# Designing a minibinder against a DUF488 domain-containing protein

The target is a DUF488 domain-containing protein, with the sequence: MVNFKTIGYGGRDSNSLIKALKEMNAEAVIDVRHKPYCGWNRDFCGEVLKDKLAAEGIDYLWISDLGNMSRDINKIKLVNEARGIEKVLSVATQYEYDTVVLLCAEADEKKCHRSYVRDKLAAAVNLPSFHPV

The starting binder is: NNNVKISENQVKHISDLIKELRKKGEKVPEEEKISDSEIDIIEKLLKEAGKSENSKEPLEEIEKRTEKLLKKSKKYLGPPLRAIIKSVKKIKQ

Folding the sequences together gives this model.
């Protein structure tokens, strides 16, 4: 059964992010930012991050469908929640991931939608319609 | 373990990963290109593993060849390549 964890890159450099991901046994990082851009550190921009993670044997996917369009954390509104959840479960089944880490910018999980997404994914893998390989 | 048998479901799963590898391989930069002949060898080994009473040797060869390809093609083809390796290791356990 696939396990979903979360991480934020706020307060980290790329080396400390990679170290944390390795300690979490991350096989894949799913970027749930609306846009995979970081103005203060190029290493957290999607194509650069993908390259750095691939060098460490960690897969990276940006799934914009799971991006939050709301600035109010009490009113999360994802781009397309159902389609985003389906994409994550499909790729996790296809590639047999045991541990997937959802990534966004905020250091504080309470200020980011990533735990909401994690909980939706955890609920979805427990539904009878889910058929892992 | 001296005797390993791959199931039909496992053959289908790895076959689907090989199909994904070919599809993604059409669109990667030149430095990550994998030849069709190397993918064909892996596909043939999978068919051999499915027909064999003991799948161990063809599975070991799939793992060895796929690990070599992964060293070359990490960024864009890493996901299907790592998935093939992981699947083979699970079957061999």
């Amino acid at each position: 059964m696939v396990n979903f964890k979360t991480i934020g890159y706020g307060g980290r450099d790329s080396n400390s992010l990679i170290k944390a991901l390795k300690e979490m046994n991350a096989e894949a990082v799913i970027d749930v930012r609306h846009k995979p851009y970081c103005g203060w550190n190029r290493d957290f921009c999607g194509e650069v991050l993908k390259d750095k993670l691939a060098a460490e044997g960690i897969d990276y996917l940006w799934i914009s469908d799971l991006g939050n369009m709301s600035r109010d954390i009490n009113k999360i509104k994802l781009v397309n929640e159902a389609r985003g959840i389906e994409k994550v479960l499909s790729v996790a089944t296809q590639y047999e991931y045991d541990t997937v880490v959802l990534l966004c910018a905020e250091a504080d999980e309470k200020k980011c939608h990533r735990s909401y997404v994690r909980d939706k994914l955890a609920a979805a893998v427990n539904l009878p319609s889910f058929h892992p390989v | 373990n001296n005797n390993v048998k791959i199931s039909e479901n496992q053959v289908k799963h790895i076959s689907d990963l090989i199909k994904e590898l070919r599809k993604k391989g059409e669109k990667v930069p030149e430095e990550e290109k994998i030849s069709d002949s190397e993918i064909d060898i892996i596909e043939k080994l999978l068919k051999e593993a499915g027909k064999s009473e003991n799948s161990k040797e063809p599975l070991e060869e799939i793992e060895k060849r796929t690990e070599k390809l992964l060293k070359k093609s990490k960024k864009y083809l890493g996901p299907p390549l790592r998935a093939i390796i992981k699947s083979v290791k699970k079957i061999k356990q």

All structures and binding outcomes here are computed predictions, not measurements.

## Round 1: E20K

In the presence of E20K, predicted binding to the target is diminished. In the parent sequence, the best design so far, E20 in helix 1 hydrogen-bonds to target Y95. Lysine only grazes target Q94 and Y95. A carboxylate can accept a hydrogen bond from a tyrosine hydroxyl and a charged lysine cannot, which probably explains the loss. E20 stays.

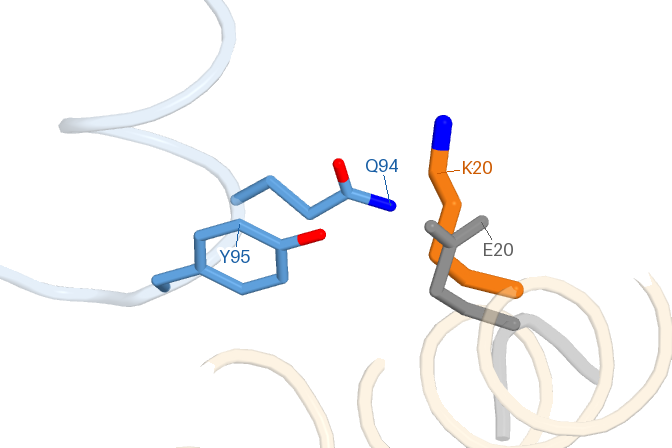
E20K beside target Q94 and Y95, with the old side chain in gray, the new one in orange and target residues in blue. Only one of the repeated predictions is pictured each time, with dashes for its possible hydrogen bonds; the text follows the consensus of the predictions, so the two can differ.

## Round 2: P79G

For P79G, the model expects binding to hold. The binder's P79, in helix 4, rests against target D59 and Y95. Glycine trades that packing for a backbone hydrogen bond to D59, while binder S87 loses its hydrogen bond to target E96. The gain and losses may roughly cancel, and the parent sequence is kept.

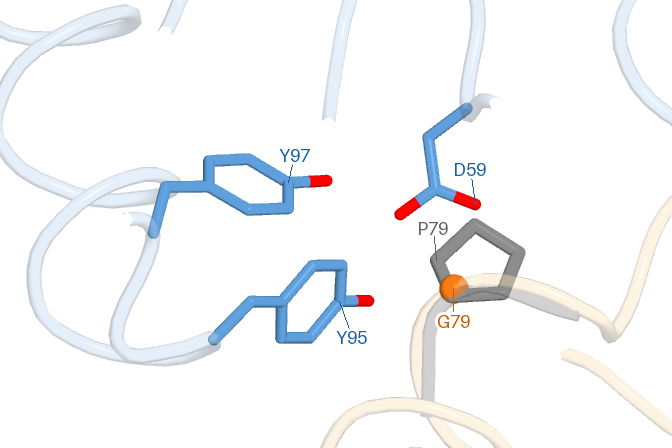
P79G with target D59, Y95 and Y97.

## Round 3: K74E

If K74E is introduced into the binder, binding is predicted to weaken. This loop position only brushes the target: lysine at A54, glutamate at A54 and G57. Its binder neighbors K75 and Y76, however, stop packing against target K50, and K75 switches its salt bridge from target E47 to D51. The altered loop contacts may outweigh new hydrogen bonds from binder H13 and E20 to target Q94. The change is dropped.

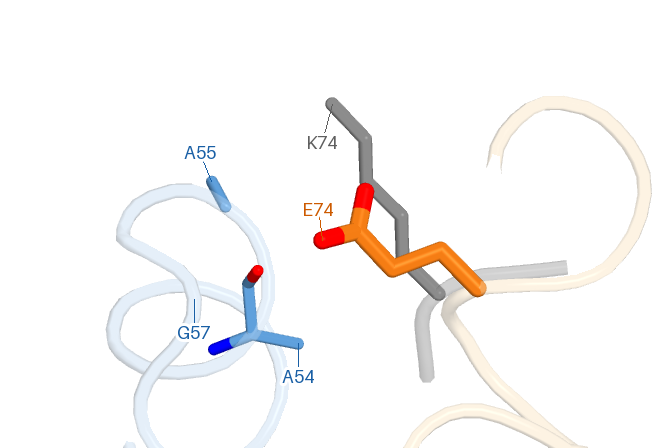
K74E with target A54, A55 and G57.

## Round 4: L17M

Relative to the parent sequence, L17M makes a poorer predicted binder. Both leucine and methionine at this helix 1 position lie against target Q94 and Y95, and binder H13 and E20 even gain hydrogen bonds to Q94. The contacts do not explain the result, though the more flexible methionine may fit less snugly. L17 stays.

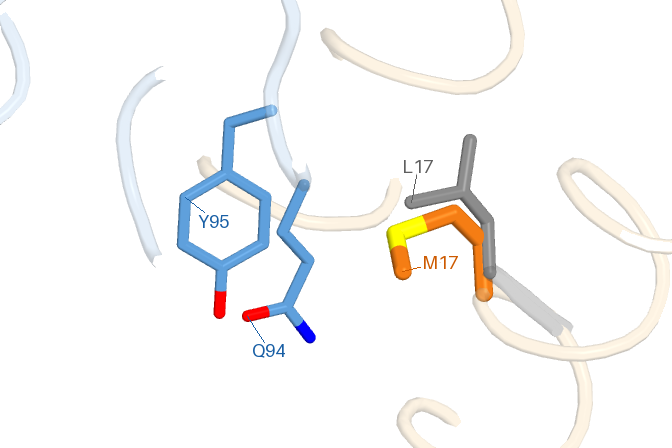
L17M with target Q94 and Y95.

## Round 5: G78K

The prediction for G78K is a large loss of binding. The binder's G78, in helix 4, sits just within reach of target D59. Lysine finds no lasting partner, and binder K75 loses its contacts with target E47, K50 and D51. Having no side chain may let glycine support a local shape or close approach that lysine disrupts. G78 stays.

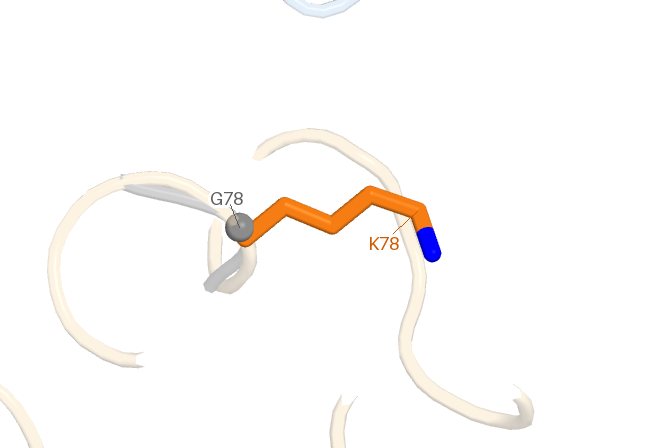
G78K, with the old binder laid onto the new pose and no target residue close enough to draw.

## Round 6: E32H

With E32H present, modelled binding appears diminished. Neither residue at this binder loop position keeps contact with the target. Elsewhere, binder K75 and Y76 leave target K50, and K75 loses its salt bridge to target E47, while binder K74 and K86 gain contacts with target A55 and E96, respectively. Any effect seems indirect, and its cause is unclear. E32 stays.

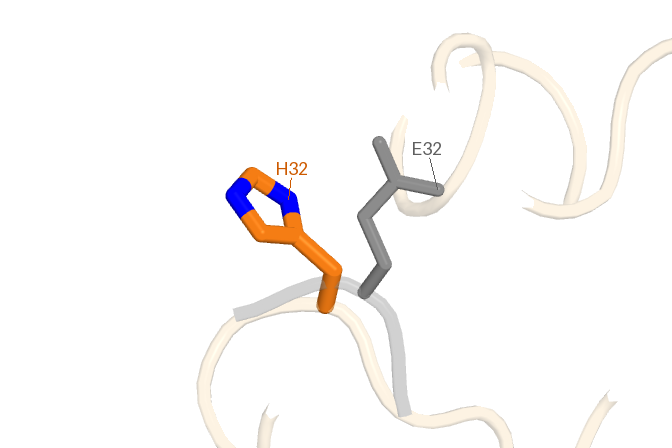
E32H, with the old binder laid onto the new pose and no target residue close enough to draw.

## Round 7: P79I

For P79I, the model expects binding to rise. Isoleucine keeps proline's packing against target D59 and Y95 and also reaches target L61, on a strand. A branched hydrocarbon side chain suits leucine and a tyrosine ring, so fuller hydrophobic packing is a plausible contributor.

The rest of the interface adjusts too. Binder H13 and E20 gain hydrogen bonds to target Q94, while binder L17 stops packing against it. Binder K75 gives up target E47 and K50 for a salt bridge with D51. P79I enters the parent sequence.

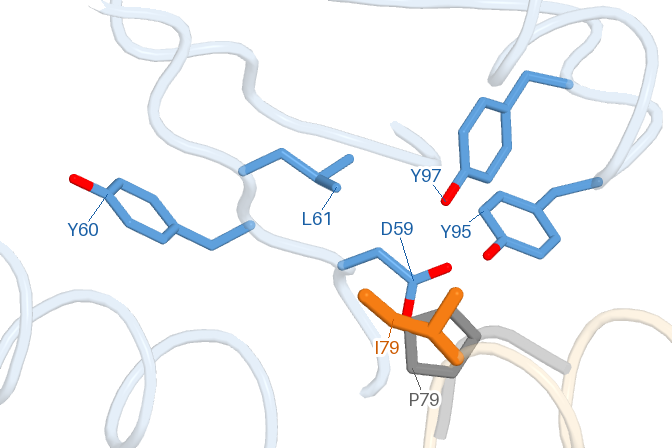
P79I with target D59, Y60, L61, Y95 and Y97.

## Round 8: K90R

If K90R is introduced, binding is predicted to improve. The parent's K90, in helix 4, forms salt bridges with E96 and D98 in an acidic target loop. Arginine preserves them, packs against E96 and hydrogen-bonds to its backbone. The charge is the same, so the benefit probably comes from the broad guanidinium group, which can engage side chains and backbone together. K90R is carried forward with P79I.

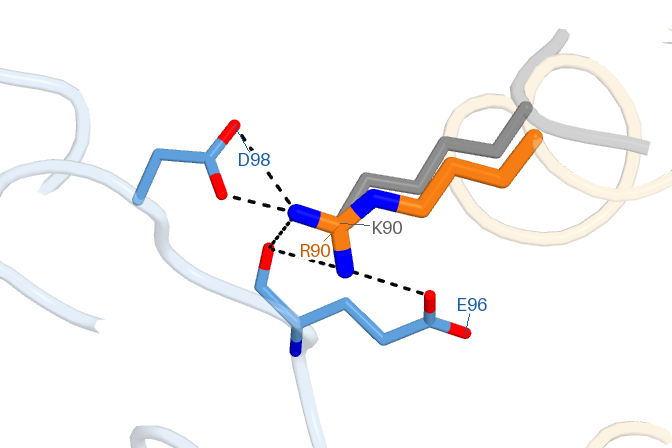
K90R with target E96 and D98.

## Round 9: L17F

Relative to the parent sequence, L17F makes a far poorer binder in the model. Leucine now packs against target Y95 alone, whereas phenylalanine also meets Q94. However, binder E20 loses its hydrogen bond to Q94, and binder I79 loses target L61. The bulky ring may wedge the surfaces apart, gaining a local contact at its neighbors' expense. L17 stays.

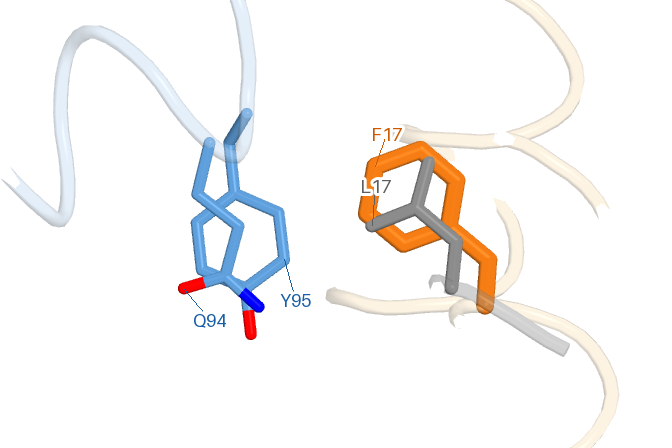
L17F with target Q94 and Y95.

## Round 10: R82N

The computed binding call for R82N is a loss. The binder's R82, in helix 4, lies against target G57 and forms a salt bridge with target D59. Asparagine, shorter and neutral, merely grazes target E27. Binder I79 also loses target L61, and binder K75 shifts its packing from target D51 to A54 and A55. This site seems to need arginine's reach and charge, and R82 stays.

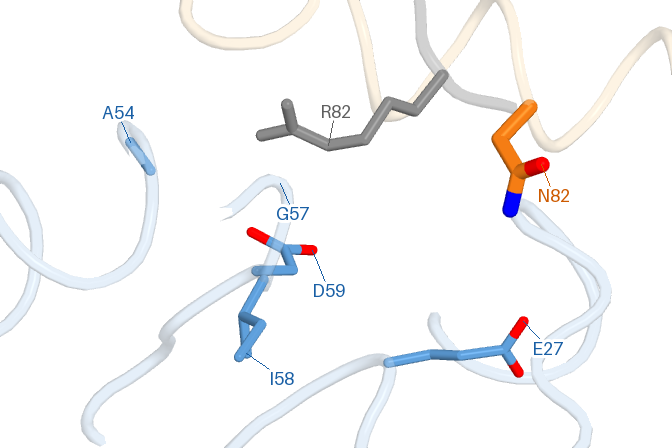
R82N with target E27, A54, G57, I58 and D59.

## Round 11: I34V

In the presence of I34V, predicted binding appears unaffected. Neither side chain at this binder loop position makes a lasting target contact, so trimming away a carbon probably goes unnoticed at the interface. The parent sequence is kept.

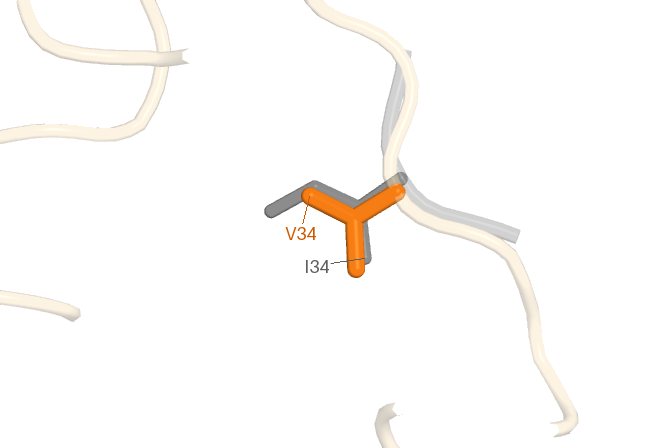
I34V, with no target residue close enough to draw.

## Round 12: E32Y

For E32Y, the model expects binding to hold. Tyrosine, like glutamate, has no stable target partner from this binder loop. Although the parent sequence has changed since E32H, this suggests that losing the negative charge does not by itself explain that earlier result. E32 stays.

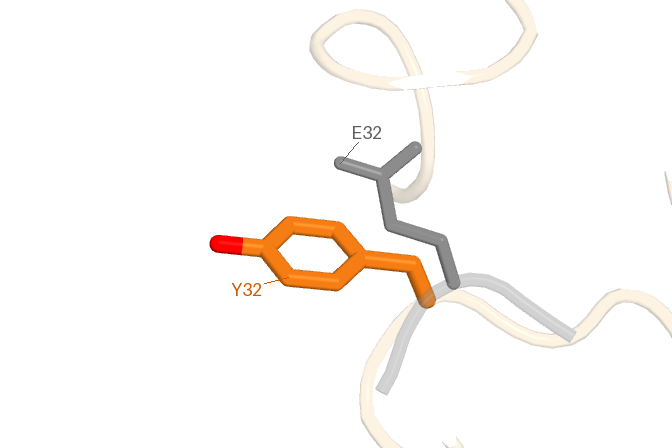
E32Y, with no target residue close enough to draw.

## Round 13: E20D

If E20D is introduced, predicted binding stays about the same. The shorter aspartate still hydrogen-bonds to and packs against target Y95, but loses glutamate's bond to target Q94. Binder H13 and L17 gain packing with target E96 and Q94, respectively, and binder K24 gains a hydrogen bond to Y95. Taken with E20K, this suggests that the carboxylate matters more than side-chain length. E20 stays.

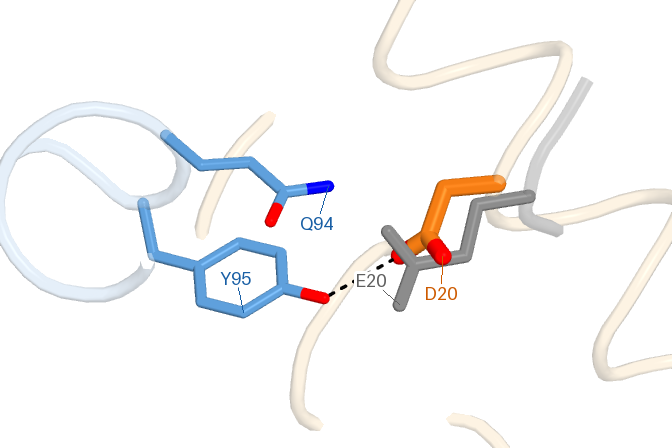
E20D with target Q94 and Y95.

## Round 14: K75M

Relative to the parent sequence, K75M gives an equivalent predicted binder. The binder's loop lysine packs against target D51 and forms a salt bridge with it. Methionine gives up the bridge but lies along D51, A54 and A55 of the target helix. Binder K74 gains a hydrogen bond to the A55 backbone, while binder I79 loses target L61. The new contacts may offset the losses. K75 stays.

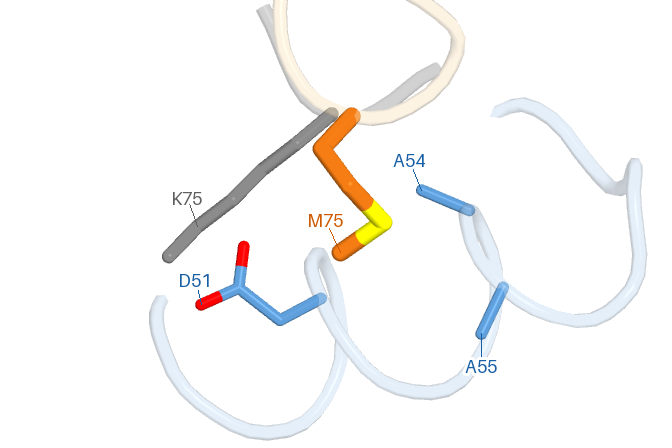
K75M with target D51, A54 and A55.

## Round 15: I79F

The prediction for I79F is a loss of binding. Phenylalanine keeps the packing against target D59 and Y95 but, despite its size, misses target L61. Proline and glycine miss it too, so isoleucine's branched shape probably fits this patch in a way that bulk alone cannot. I79 stays.

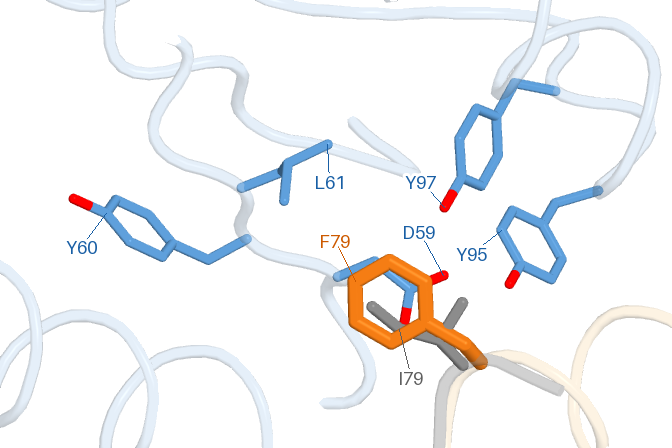
I79F with target D59, Y60, L61, Y95 and Y97.

## Round 16: A83I

With A83I present, modelled binding is greatly diminished. The binder's A83, in helix 4, sits directly against target Y95. With isoleucine, the model cannot place the binder reliably, so no new contacts can be read. A likely reason is that the space beside Y95 holds a methyl group but not a branched chain. A83 stays.

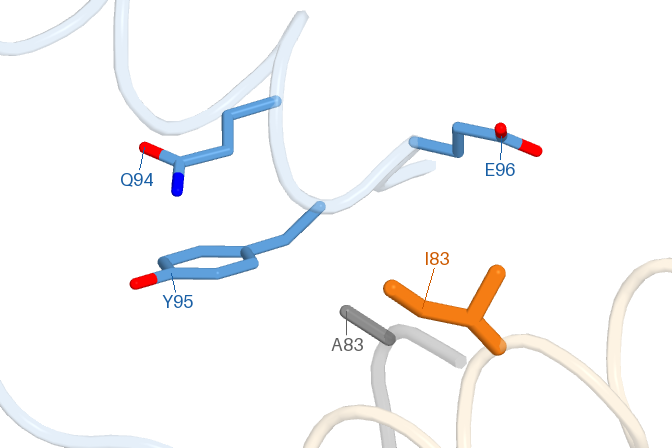
A83I with target Q94, Y95 and E96.

## Round 17: K75T

For K75T, binding is expected to hold. Threonine loses lysine's packing and salt bridge with target D51 and only skims target K50, D51 and A54. Together with K75M, this suggests that the bridge contributes little, as is common for charge pairs exposed to water. K75 stays.

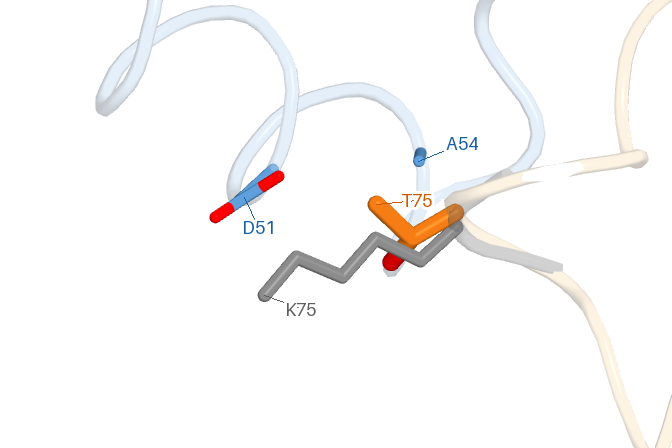
K75T with target D51 and A54.

## Round 18: L17I

If L17I is introduced, binding is predicted to weaken sharply. Isoleucine loses leucine's packing against target Y95 and scarcely reaches target Q94. Binder E20 also loses its hydrogen bonds to both and its packing against Y95. The two side chains are isomers, so branching next to the backbone probably puts the bulk where it fits poorly. L17 stays.

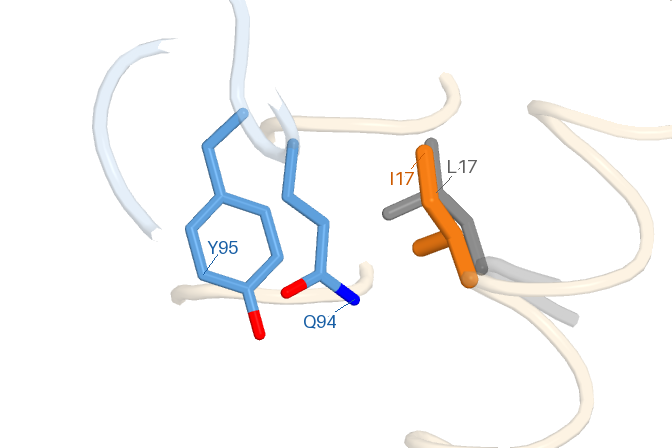
L17I with target Q94 and Y95.

## Round 19: R82W

Relative to the parent sequence, R82W makes a far poorer predicted binder. Tryptophan hydrogen-bonds to target E27 but gives up the packing against target G57 and the salt bridge with D59. As with R82N, binder I79 loses target L61 and binder K75 shifts its packing to target A54 and A55. Both replacements remove the charge, and the rigid ring's bulk may add to the penalty. R82 stays.

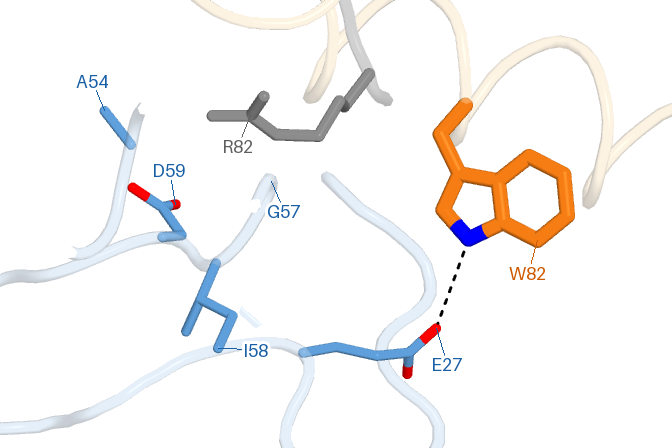
R82W with target E27, A54, G57, I58 and D59.

## The final design and what the target wants

The best design carries P79I and K90R: NNNVKISENQVKHISDLIKELRKKGEKVPEEEKISDSEIDIIEKLLKEAGKSENSKEPLEEIEKRTEKLLKKSKKYLGIPLRAIIKSVKRIKQ

It is predicted to bind far better than the starting binder, and its interface is modelled with confidence.

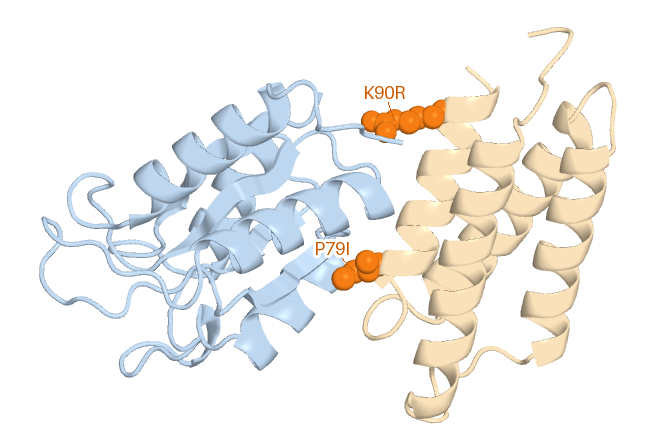
The final complex, with the target in pale blue, the binder in pale orange and the side chains that differ from the start as orange spheres.

The predictions favor a binder whose helices 1 and 4 fit closely around target Y95. That means leucine at binder position 17, a small alanine at 83, and isoleucine at 79, where it also reaches target L61. Binder position 20 favors a carboxylate, glutamate or aspartate, that hydrogen-bonds to Y95.

Around this patch, the predictions favor long, positive side chains facing acids: binder R82 for target D59, and binder R90 for target E96 and D98. Binder H13, K86 and S87 also make polar contacts with the target's Q94 to D98 stretch, but no round tests them. Binder position 75 tolerates methionine or threonine, and the changes tried at 32 and 34, off the interface, bring no gain.

The predictions argue against aromatic rings at binder positions 17, 79 and 82, methionine or isoleucine at 17, lysine at 20, losing the charge at 82, and large side chains in place of G78 or A83.